Mutating a nanobody against a Chlorobiaceae DUF6794 protein

The target is a DUF6794 domain-containing protein from Chlorobiaceae: MPDPSLWPKTIDDAVERVIASMSEKEKSELGNSSEKELINFHFGLGWVIRNEFGLYQGNDALLKACARSRFNTFESLIFMNDPDEASGFIIEEVWKRLKRDAQTMSQRLIS

The starting nanobody, numbered sequentially along its chain, is: QVQLVESGGGLVQAGGSLRLSCAASESIGPIYEDGWFRQAPGPEREFVATIDPSTHHKYYRNSVKGRFTISRDNAKNTVYLQMNNMKPEDTAVYYCAAFTPGSPDLRTITVYWGQGTQVTVSS

This is the structural model for those sequences.
Amino acid sequence: MPDPSLWPKTIDDAVERVIASMSEKEKSELGNSSEKELINFHFGLGWVIRNEFGLYQGNDALLKACARSRFNTFESLIFMNDPDEASGFIIEEVWKRLKRDAQTMSQRLIS
Amino acid sequence: QVQLVESGGGLVQAGGSLRLSCAASESIGPIYEDGWFRQAPGPEREFVATIDPSTHHKYYRNSVKGRFTISRDNAKNTVYLQMNNMKPEDTAVYYCAAFTPGSPDLRTITVYWGQGTQVTVSS
């Protein structure tokens, strides 16, 4: 099982680790997805995030960071112990990063 | 080769119920998660529900929560989707999926898919 000392504690660290673990095919599939399709990644990638980042096992720092970043104060209290919502938020942040990186690469190739 | 086979689809009137089954022909090793997806006329396959076979943790898309129930019989290697109070917008081809670990030397995830079963809800 993953060592708790190795769990990412910030959104940025979590996103970087997910991207580093993805193949080019996986990055393309996620990066080419629409926003409404992101829930589809709850299965598979989301499972890896929830289990490898200790979201069921007490990584409160990451859970709290996700809830506070995604929701207003009241909703963040409801969702700060919700691994399903946290993995969904992290997937969305990976998706934004992958789309941003693809846009930057296209601009360089044009110039 | 693992074969996932869905059954139980068909035509039902709005408000009715159907139960889908998905069986794996034999063990494929550990399964981390089972899922149901659906594809209506249109471009996008959409998530419906997941279950973790070991913890029985379940997760549903919001539009089916309270109406659909995913379950698993580990002895039969069979996953079920009980669909109650069905609506015309539930009309789709339903696919089951199984997520298994990659090897220790691979970072990829293996997903097995069924061939799909048609569900049609008349108004």
């Amino acid at each position: 099982m993953p060592d708790p000392s190795l769990w990412p504690k910030t959104i940025d660290d979590a996103v970087e680790r997910v991207i580093a673990s993805m193949s080019e095919k996986e990055k393309s599939e996620l990066g080419n997805s629409s926003e409404k399709e992101l829930i589809n990644f709850h299965f598979g990638l989301g499972w890896v995030i929830r289990n490898e980042f200790g979201l069921y096992q007490g990584n409160d720092a990451l859970l709290k960071a996700c809830a506070r970043s995604r929701f207003n104060t009241f909703e963040s209290l409801i969702f700060m112990n919700d691994p399903d919502e946290a993995s969904g938020f992290i997937i969305e942040e990976v998706w934004k990063r992958l789309k941003r990186d693809a846009q930057t690469m296209s601009q360089r190739l044009i110039s | 080769q693992v074969q996932l086979v869905e059954s139980g689809g068909g035509l039902v009137q709005a408000g009715g119920s159907l139960r889908l089954s998905c069986a794996a022909s034999e063990s494929i090793g550990p399964i981390y998660e089972d899922g149901w997806f659906r594809q209506a006329p249109g471009p996008e396959r959409e998530f419906v529900a997941t279950i973790d076979p070991s913890t029985h943790h379940k997760y549903y898309r919001n539009s089916v929560k309270g109406r659909f129930t995913i379950s698993r019989d580990n002895a039969k290697n069979t996953v079920y989707l009980q669909m109650n109070n069905m609506k015309p917008e539930d009309t789709a081809v339903y696919y089951c999926a199984a997520f298994t670990p990659g090897s220790p030397d691979l970072r990829t995830i293996t997903v097995y898919w069924g061939q799909g079963t048609q569900v049609t809800v008349s108004s």

All structures and binding outcomes here are computed predictions, and none has been measured in an experiment.

The first mutant combines G35Q in CDR1 with D52G in CDR2. The binder's G35 grazes target F43, and its D52 hydrogen bonds to target W47. In this variant, the predicted interaction is greatly weakened, and the model cannot place the binder reliably. Glutamine may be too large for the space beside F43, and glycine has no side chain to bond with W47, so either could be responsible.

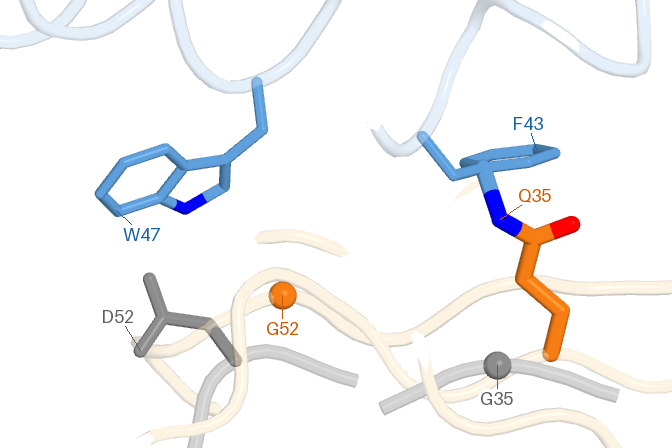
G35Q and D52G near target F43 and W47, with old side chains in gray, new ones in orange and target residues in blue. Throughout, dashed lines are the polar contacts of just the one model drawn; the text follows the consensus of the predictions, so the two can differ.

Next come Y32I in CDR1 and T108N in CDR3. Y32 rests against target W47 and bonds to it through the backbone, while T108 has no consistent partner. Once these are introduced, the modelled interaction persists about unaltered, so the starting design remains the parent. I32 keeps the W47 contact without the bond, suggesting that an aromatic ring is optional here. Elsewhere, binder E33 and R107 gain hydrogen bonds to the backbones of target G44 and S21, and binder E44 loses its salt bridge to target K36.

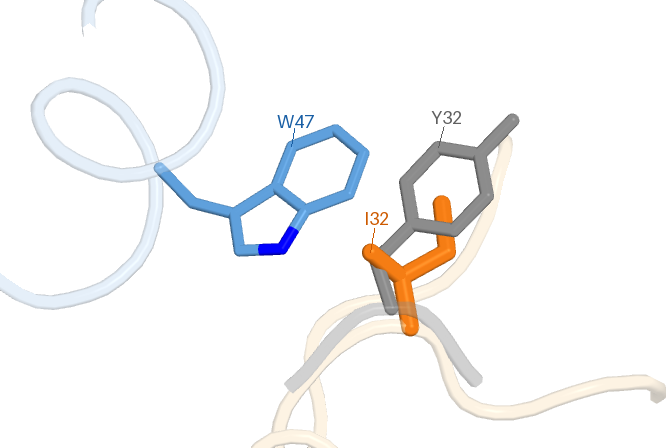
Y32I beside target W47.

Y32E, D52E and R107T change both of the binder's hydrogen bond partners for target W47, along with a CDR3 arginine that brushes target S21. With these in place, the binder is predicted to underperform the parent by far, and its position becomes uncertain. A charge at 32 may suit the tryptophan's nonpolar face poorly, and the longer acid at 52 may misalign its bond.

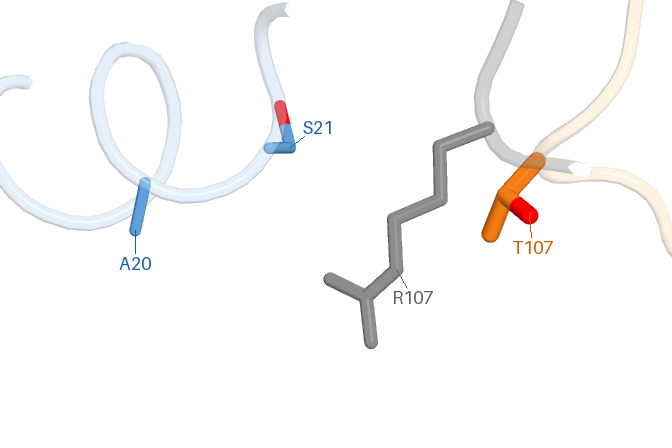
R107T near target A20 and S21, with the mutant overlaid on the parent's pose.

D34I replaces a CDR1 residue at the edge of target F43, and Y59K replaces a CDR2 tyrosine lying against target H42 and D84. Under this pair, predicted affinity goes down sharply. I34 still skims F43 and K59 still reaches H42 and D84, though the E44 salt bridge disappears. Lysine might seem a natural partner for D84, but no salt bridge forms there, and a flexible chain may be a poor substitute for a flat ring.

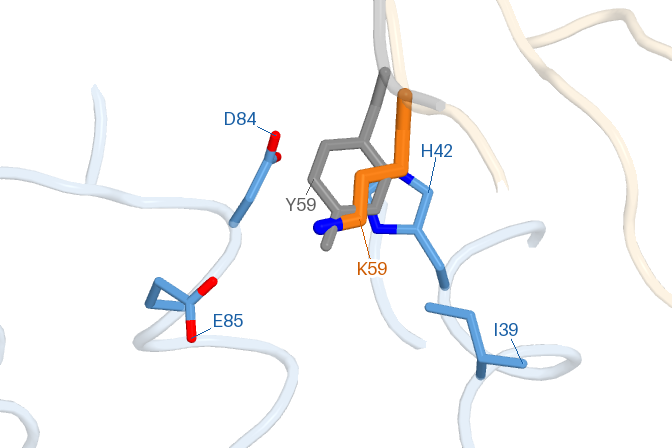
Y59K among target I39, H42, D84 and E85.

P53V alters a CDR2 proline with no regular target contact, and I109L alters a CDR3 residue that sits against target V48. In this variant, the computed interaction is strengthened, and the mutant becomes the parent. V53 stays clear of the target, and L109 meets V48 only lightly. Binder E33 gains a hydrogen bond to the backbone of target G44, while Y32 loses its bond to W47. These contacts do not clearly explain the gain, though removing proline might let CDR2 settle differently.

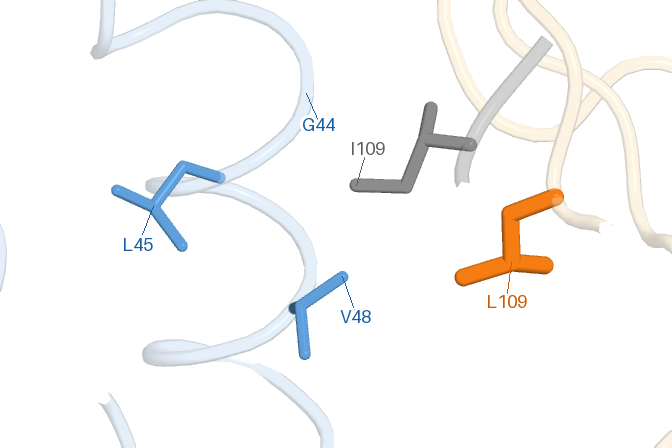
I109L near target G44, L45 and V48.

The next mutant carries E33L, Y59L and A97D. In CDR1, E33 lies against target F43 and W47, bonds to the G44 backbone and forms a salt bridge with R50. Y59 now covers target I39 as well as H42 and D84, and A97 in CDR3 touches F43. Once these mutations are introduced, the predicted interaction weakens drastically, leaving no dependable binding position. Leucine cannot make the polar bonds of E33, position 59 loses its ring, and aspartate would put a charge against phenylalanine. Any of these could be costly.

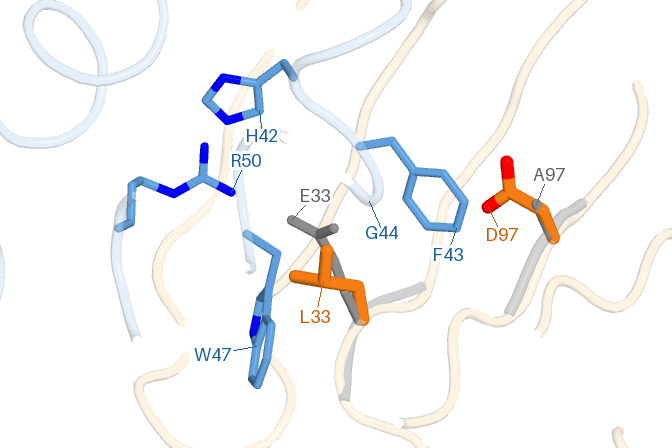
E33L and A97D near target F43, G44, W47 and R50, with the mutant overlaid on the parent's pose.

D34F and F99Y change a binder residue that grazes target F43 and a CDR3 ring that spans target F43, G44, W47 and V48. With both in place, the binder is predicted to roughly match the parent, which is retained. Y99 keeps the same neighbors, and F34 remains peripheral. Tyrosine probably works because it presents the same ring to this nonpolar patch.

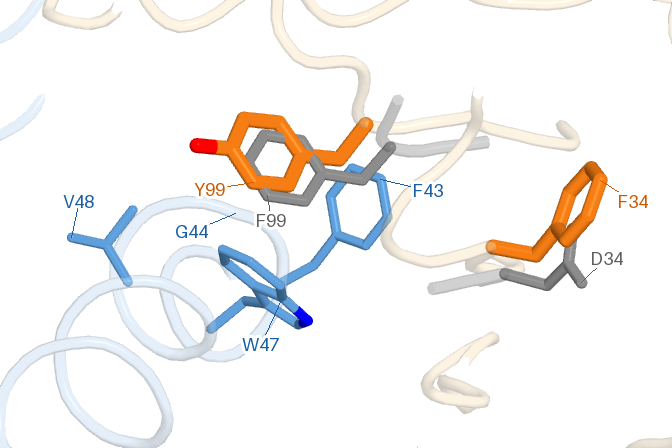
F99Y and D34F near target F43, G44, W47 and V48.

E33P, D52E and Y59S alter the binder's salt bridge to target R50, its hydrogen bond to W47 and its ring over I39, H42 and D84. Under these mutations, computed affinity drops steeply, and the model finds no convincing complex. Proline lacks the charge and restricts the backbone, while serine is too small to cover what tyrosine does. Their effects cannot be separated from that of D52E.

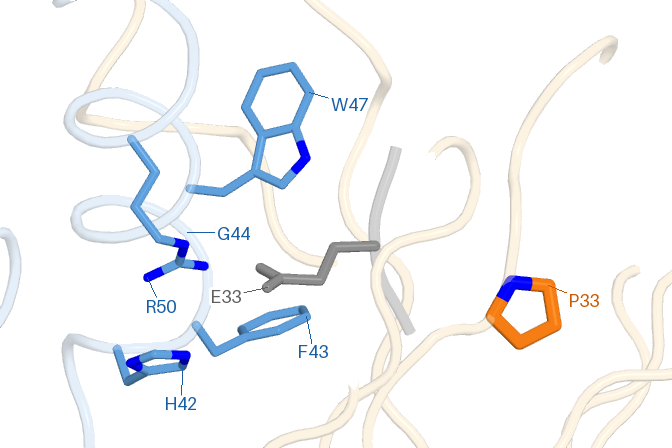
E33P near target F43, G44, W47 and R50, with the mutant overlaid on the parent's pose.

Y32D and Y59I replace the binder tyrosines that meet target W47 and the patch of I39, H42 and D84. In this variant, the modelled interaction is much weaker. D32 stays against W47, but I59 keeps only D84, and the binder's framework F47 also loses touch with target H42. Thinner coverage around H42 is a plausible cause, as is an acid against the tryptophan.

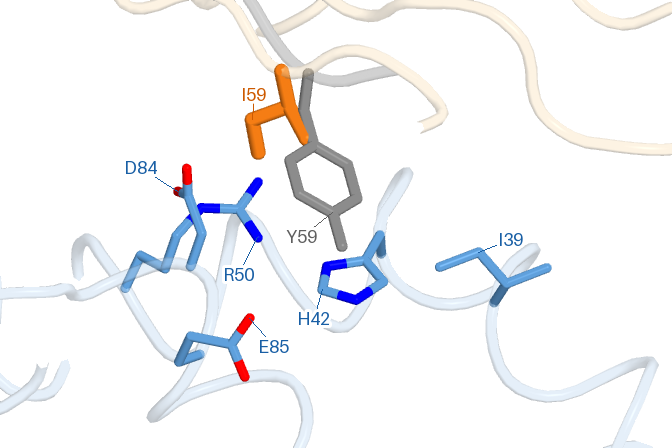
Y59I near target I39, H42, R50 and D84.

Y32A and F99L shrink the binder's ring beside target W47 and its ring across F43, G44, W47 and V48. Once they are introduced, the predicted interaction is essentially unaltered, and the parent stays. A32 still touches W47. L99 no longer reaches V48, but binder L109 moves into contact with it, perhaps compensating. Smaller nonpolar side chains seem acceptable at both positions.

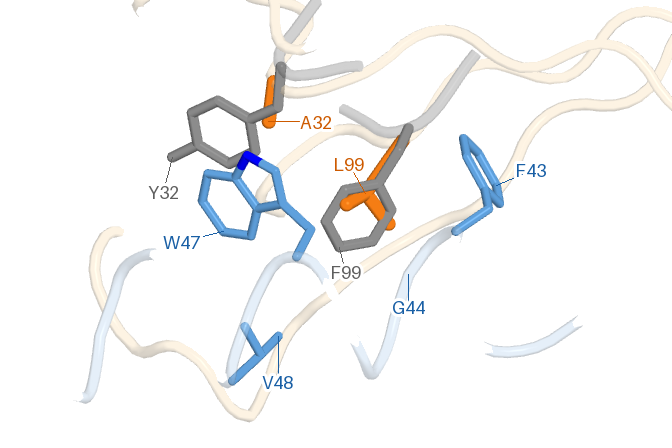
F99L and Y32A near target F43, G44, W47 and V48.

Another mutant joins G35L, Y59L and V111M. Binder G35 and CDR3's V111 both border target F43, the glycine only lightly, while Y59 lies over I39, H42 and D84. With these mutations in place, the binder is expected to fall far short of the parent, and its placement is unreliable. Larger side chains may crowd F43, although the loss of Y59 could also account for the result.

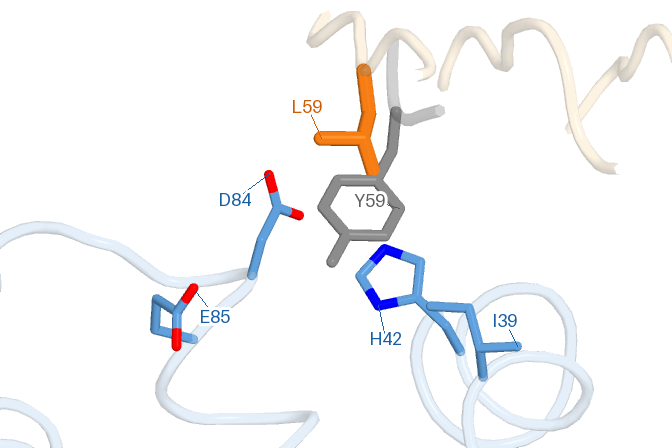
Y59L near target I39, H42, D84 and E85.

Y32L changes the binder's contact with target W47, while S54R and T55I change CDR2 residues that have no lasting partner. Under these mutations, predicted affinity goes up, and this mutant becomes the parent. L32 rests on W47 and recovers the backbone hydrogen bond, R54 bonds to target N51, and I55 lies against target Y56. The longer arginine and more hydrophobic isoleucine appear to extend the interface, though no mutation can be credited alone.

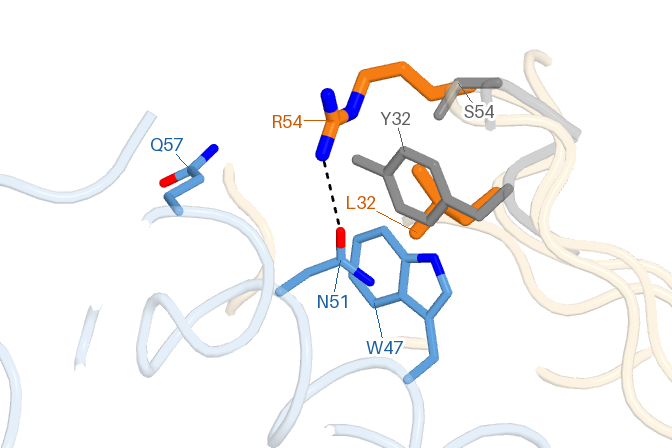
Y32L and S54R near target W47, N51 and Q57.

E33Y is paired with L106M. Binder E33 contacts target F43, G44, W47 and R50, whereas L106 in CDR3 has no stable contact. In this variant, the predicted interaction is severely weakened, with no trustworthy arrangement of the two proteins. E33Y is the likelier cause, since tyrosine adds bulk and cannot form the salt bridge with R50.

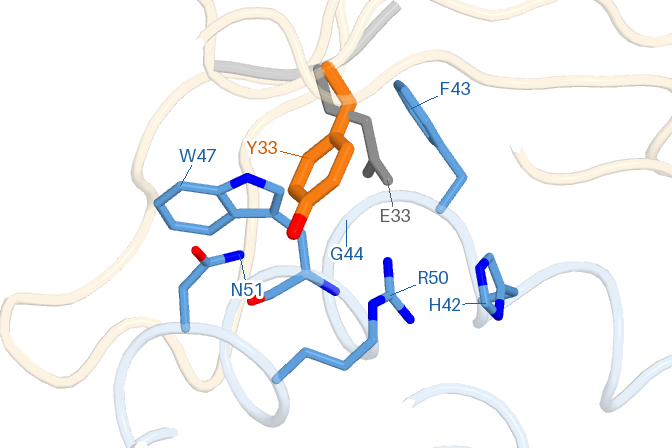
E33Y near target F43, G44, W47 and R50, with the mutant overlaid on the parent's pose.

F99L is tried with R107L, changing the binder's ring over target F43, G44, W47 and V48 and an arginine that now has no regular partner. Once both are introduced, the computed interaction stays about the same, and the parent is kept. L99 again gives up V48, while L107 reaches target S21 and M22. The added contact may offset the loss, or both may matter little.

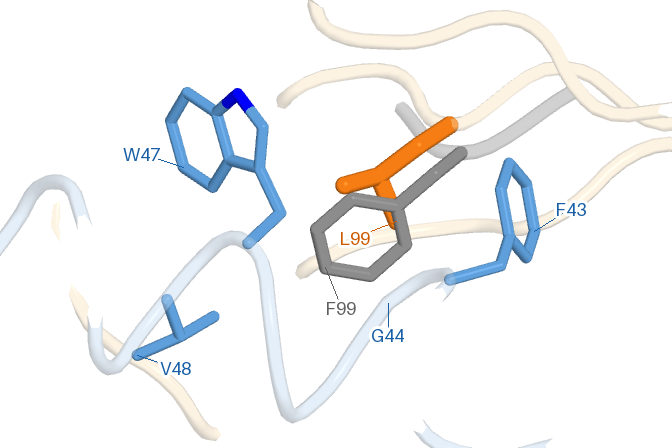
F99L near target F43, G44, W47 and V48.

The following mutant has F99L and R107L plus L109I. In the parent, F99 covers the patch from target F43 to V48, R107 is unengaged and L109 skims V48. With these in place, the binder is again predicted to be level with the parent, which stands. L99 misses V48, but L107 touches S21 and V48, and I109 touches G44 and V48. Only L109I distinguishes this from the previous mutant, so either isomer appears to serve in this setting.

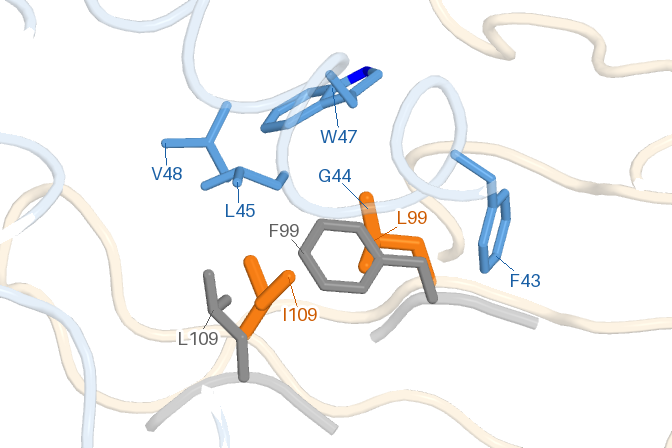
F99L and L109I near target F43, G44, W47 and V48.

L32A, D34H and F99W change the binder's leucine on target W47, its aspartate at the edge of F43, and its phenylalanine over F43, G44, W47 and V48. Under this combination, predicted affinity goes down. A32 touches W47 without the backbone bond, H34 stays peripheral, and W99 loses G44. Since alanine at 32 was tolerated in an earlier parent, tryptophan may be too bulky to sit close, but losing leucine could contribute too.

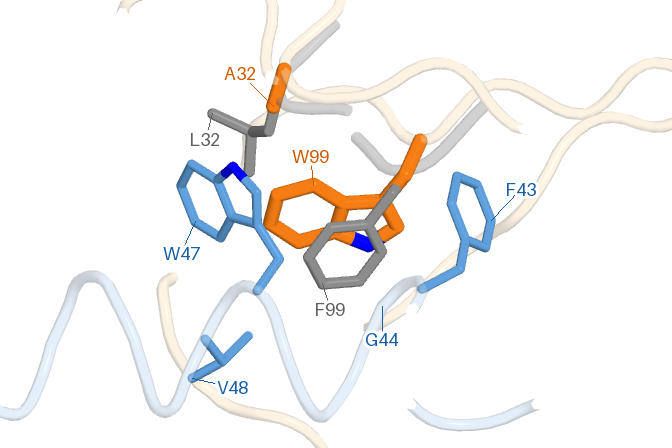
F99W and L32A near target F43, G44, W47 and V48.

E33R and L109F replace the binder's glutamate paired with target R50 and its leucine near V48. In this variant, the modelled interaction is far weaker, and no reliable complex emerges. Arginine would face R50 with a like charge, a probable source of repulsion, though the larger ring at 109 may also interfere.

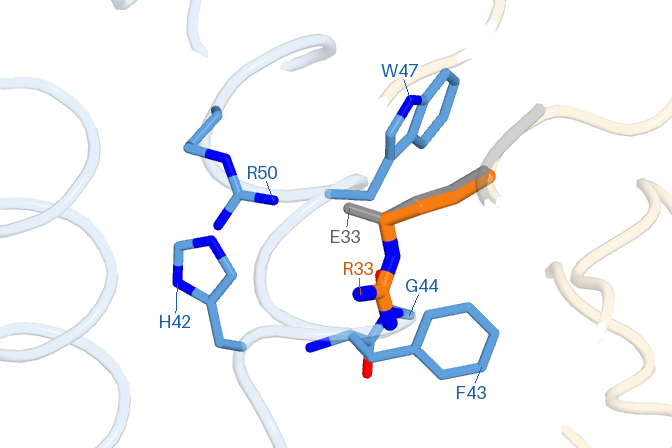
E33R near target F43, G44, W47 and R50, with the mutant overlaid on the parent's pose.

The best design overall carries Y32L, P53V, S54R, T55I and I109L. It is predicted to bind better than the starting nanobody, with a confidently modelled interface: QVQLVESGGGLVQAGGSLRLSCAASESIGPILEDGWFRQAPGPEREFVATIDVRIHHKYYRNSVKGRFTISRDNAKNTVYLQMNNMKPEDTAVYYCAAFTPGSPDLRTLTVYWGQGTQVTVSS

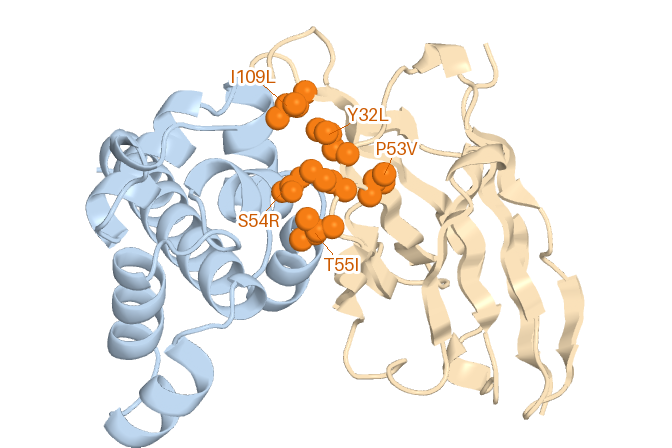
The final complex, with the target in pale blue, the binder in pale orange and side chains that differ from the start as orange spheres.

The predictions favor a binder that surrounds target F43 and W47 with well-fitted, mostly nonpolar side chains. Binder F37, T50, A97, F99 and V111 enclose F43, and L32 rests on W47. Position 99 accepts phenylalanine, tyrosine or leucine, and position 32 accepts several uncharged side chains. Nearby, the framework's R45 and F47 make backbone hydrogen bonds with target N40.

Around that core, the predictions favor glutamate at binder position 33 for target R50 and the G44 backbone, aspartate at 52 for W47 and N51, and tyrosine at 59 over I39, H42 and D84. Every mutant that replaces one of these fares far worse, although always with other mutations present. At the rim, binder H57 bonds to D84, and the best design adds arginine at 54 for N51 and isoleucine at 55 for Y56.

Beyond replacing E33, D52 or Y59, the changes to avoid appear to be an acid at binder position 32 or 97, a large side chain in place of G35, and possibly tryptophan at 99.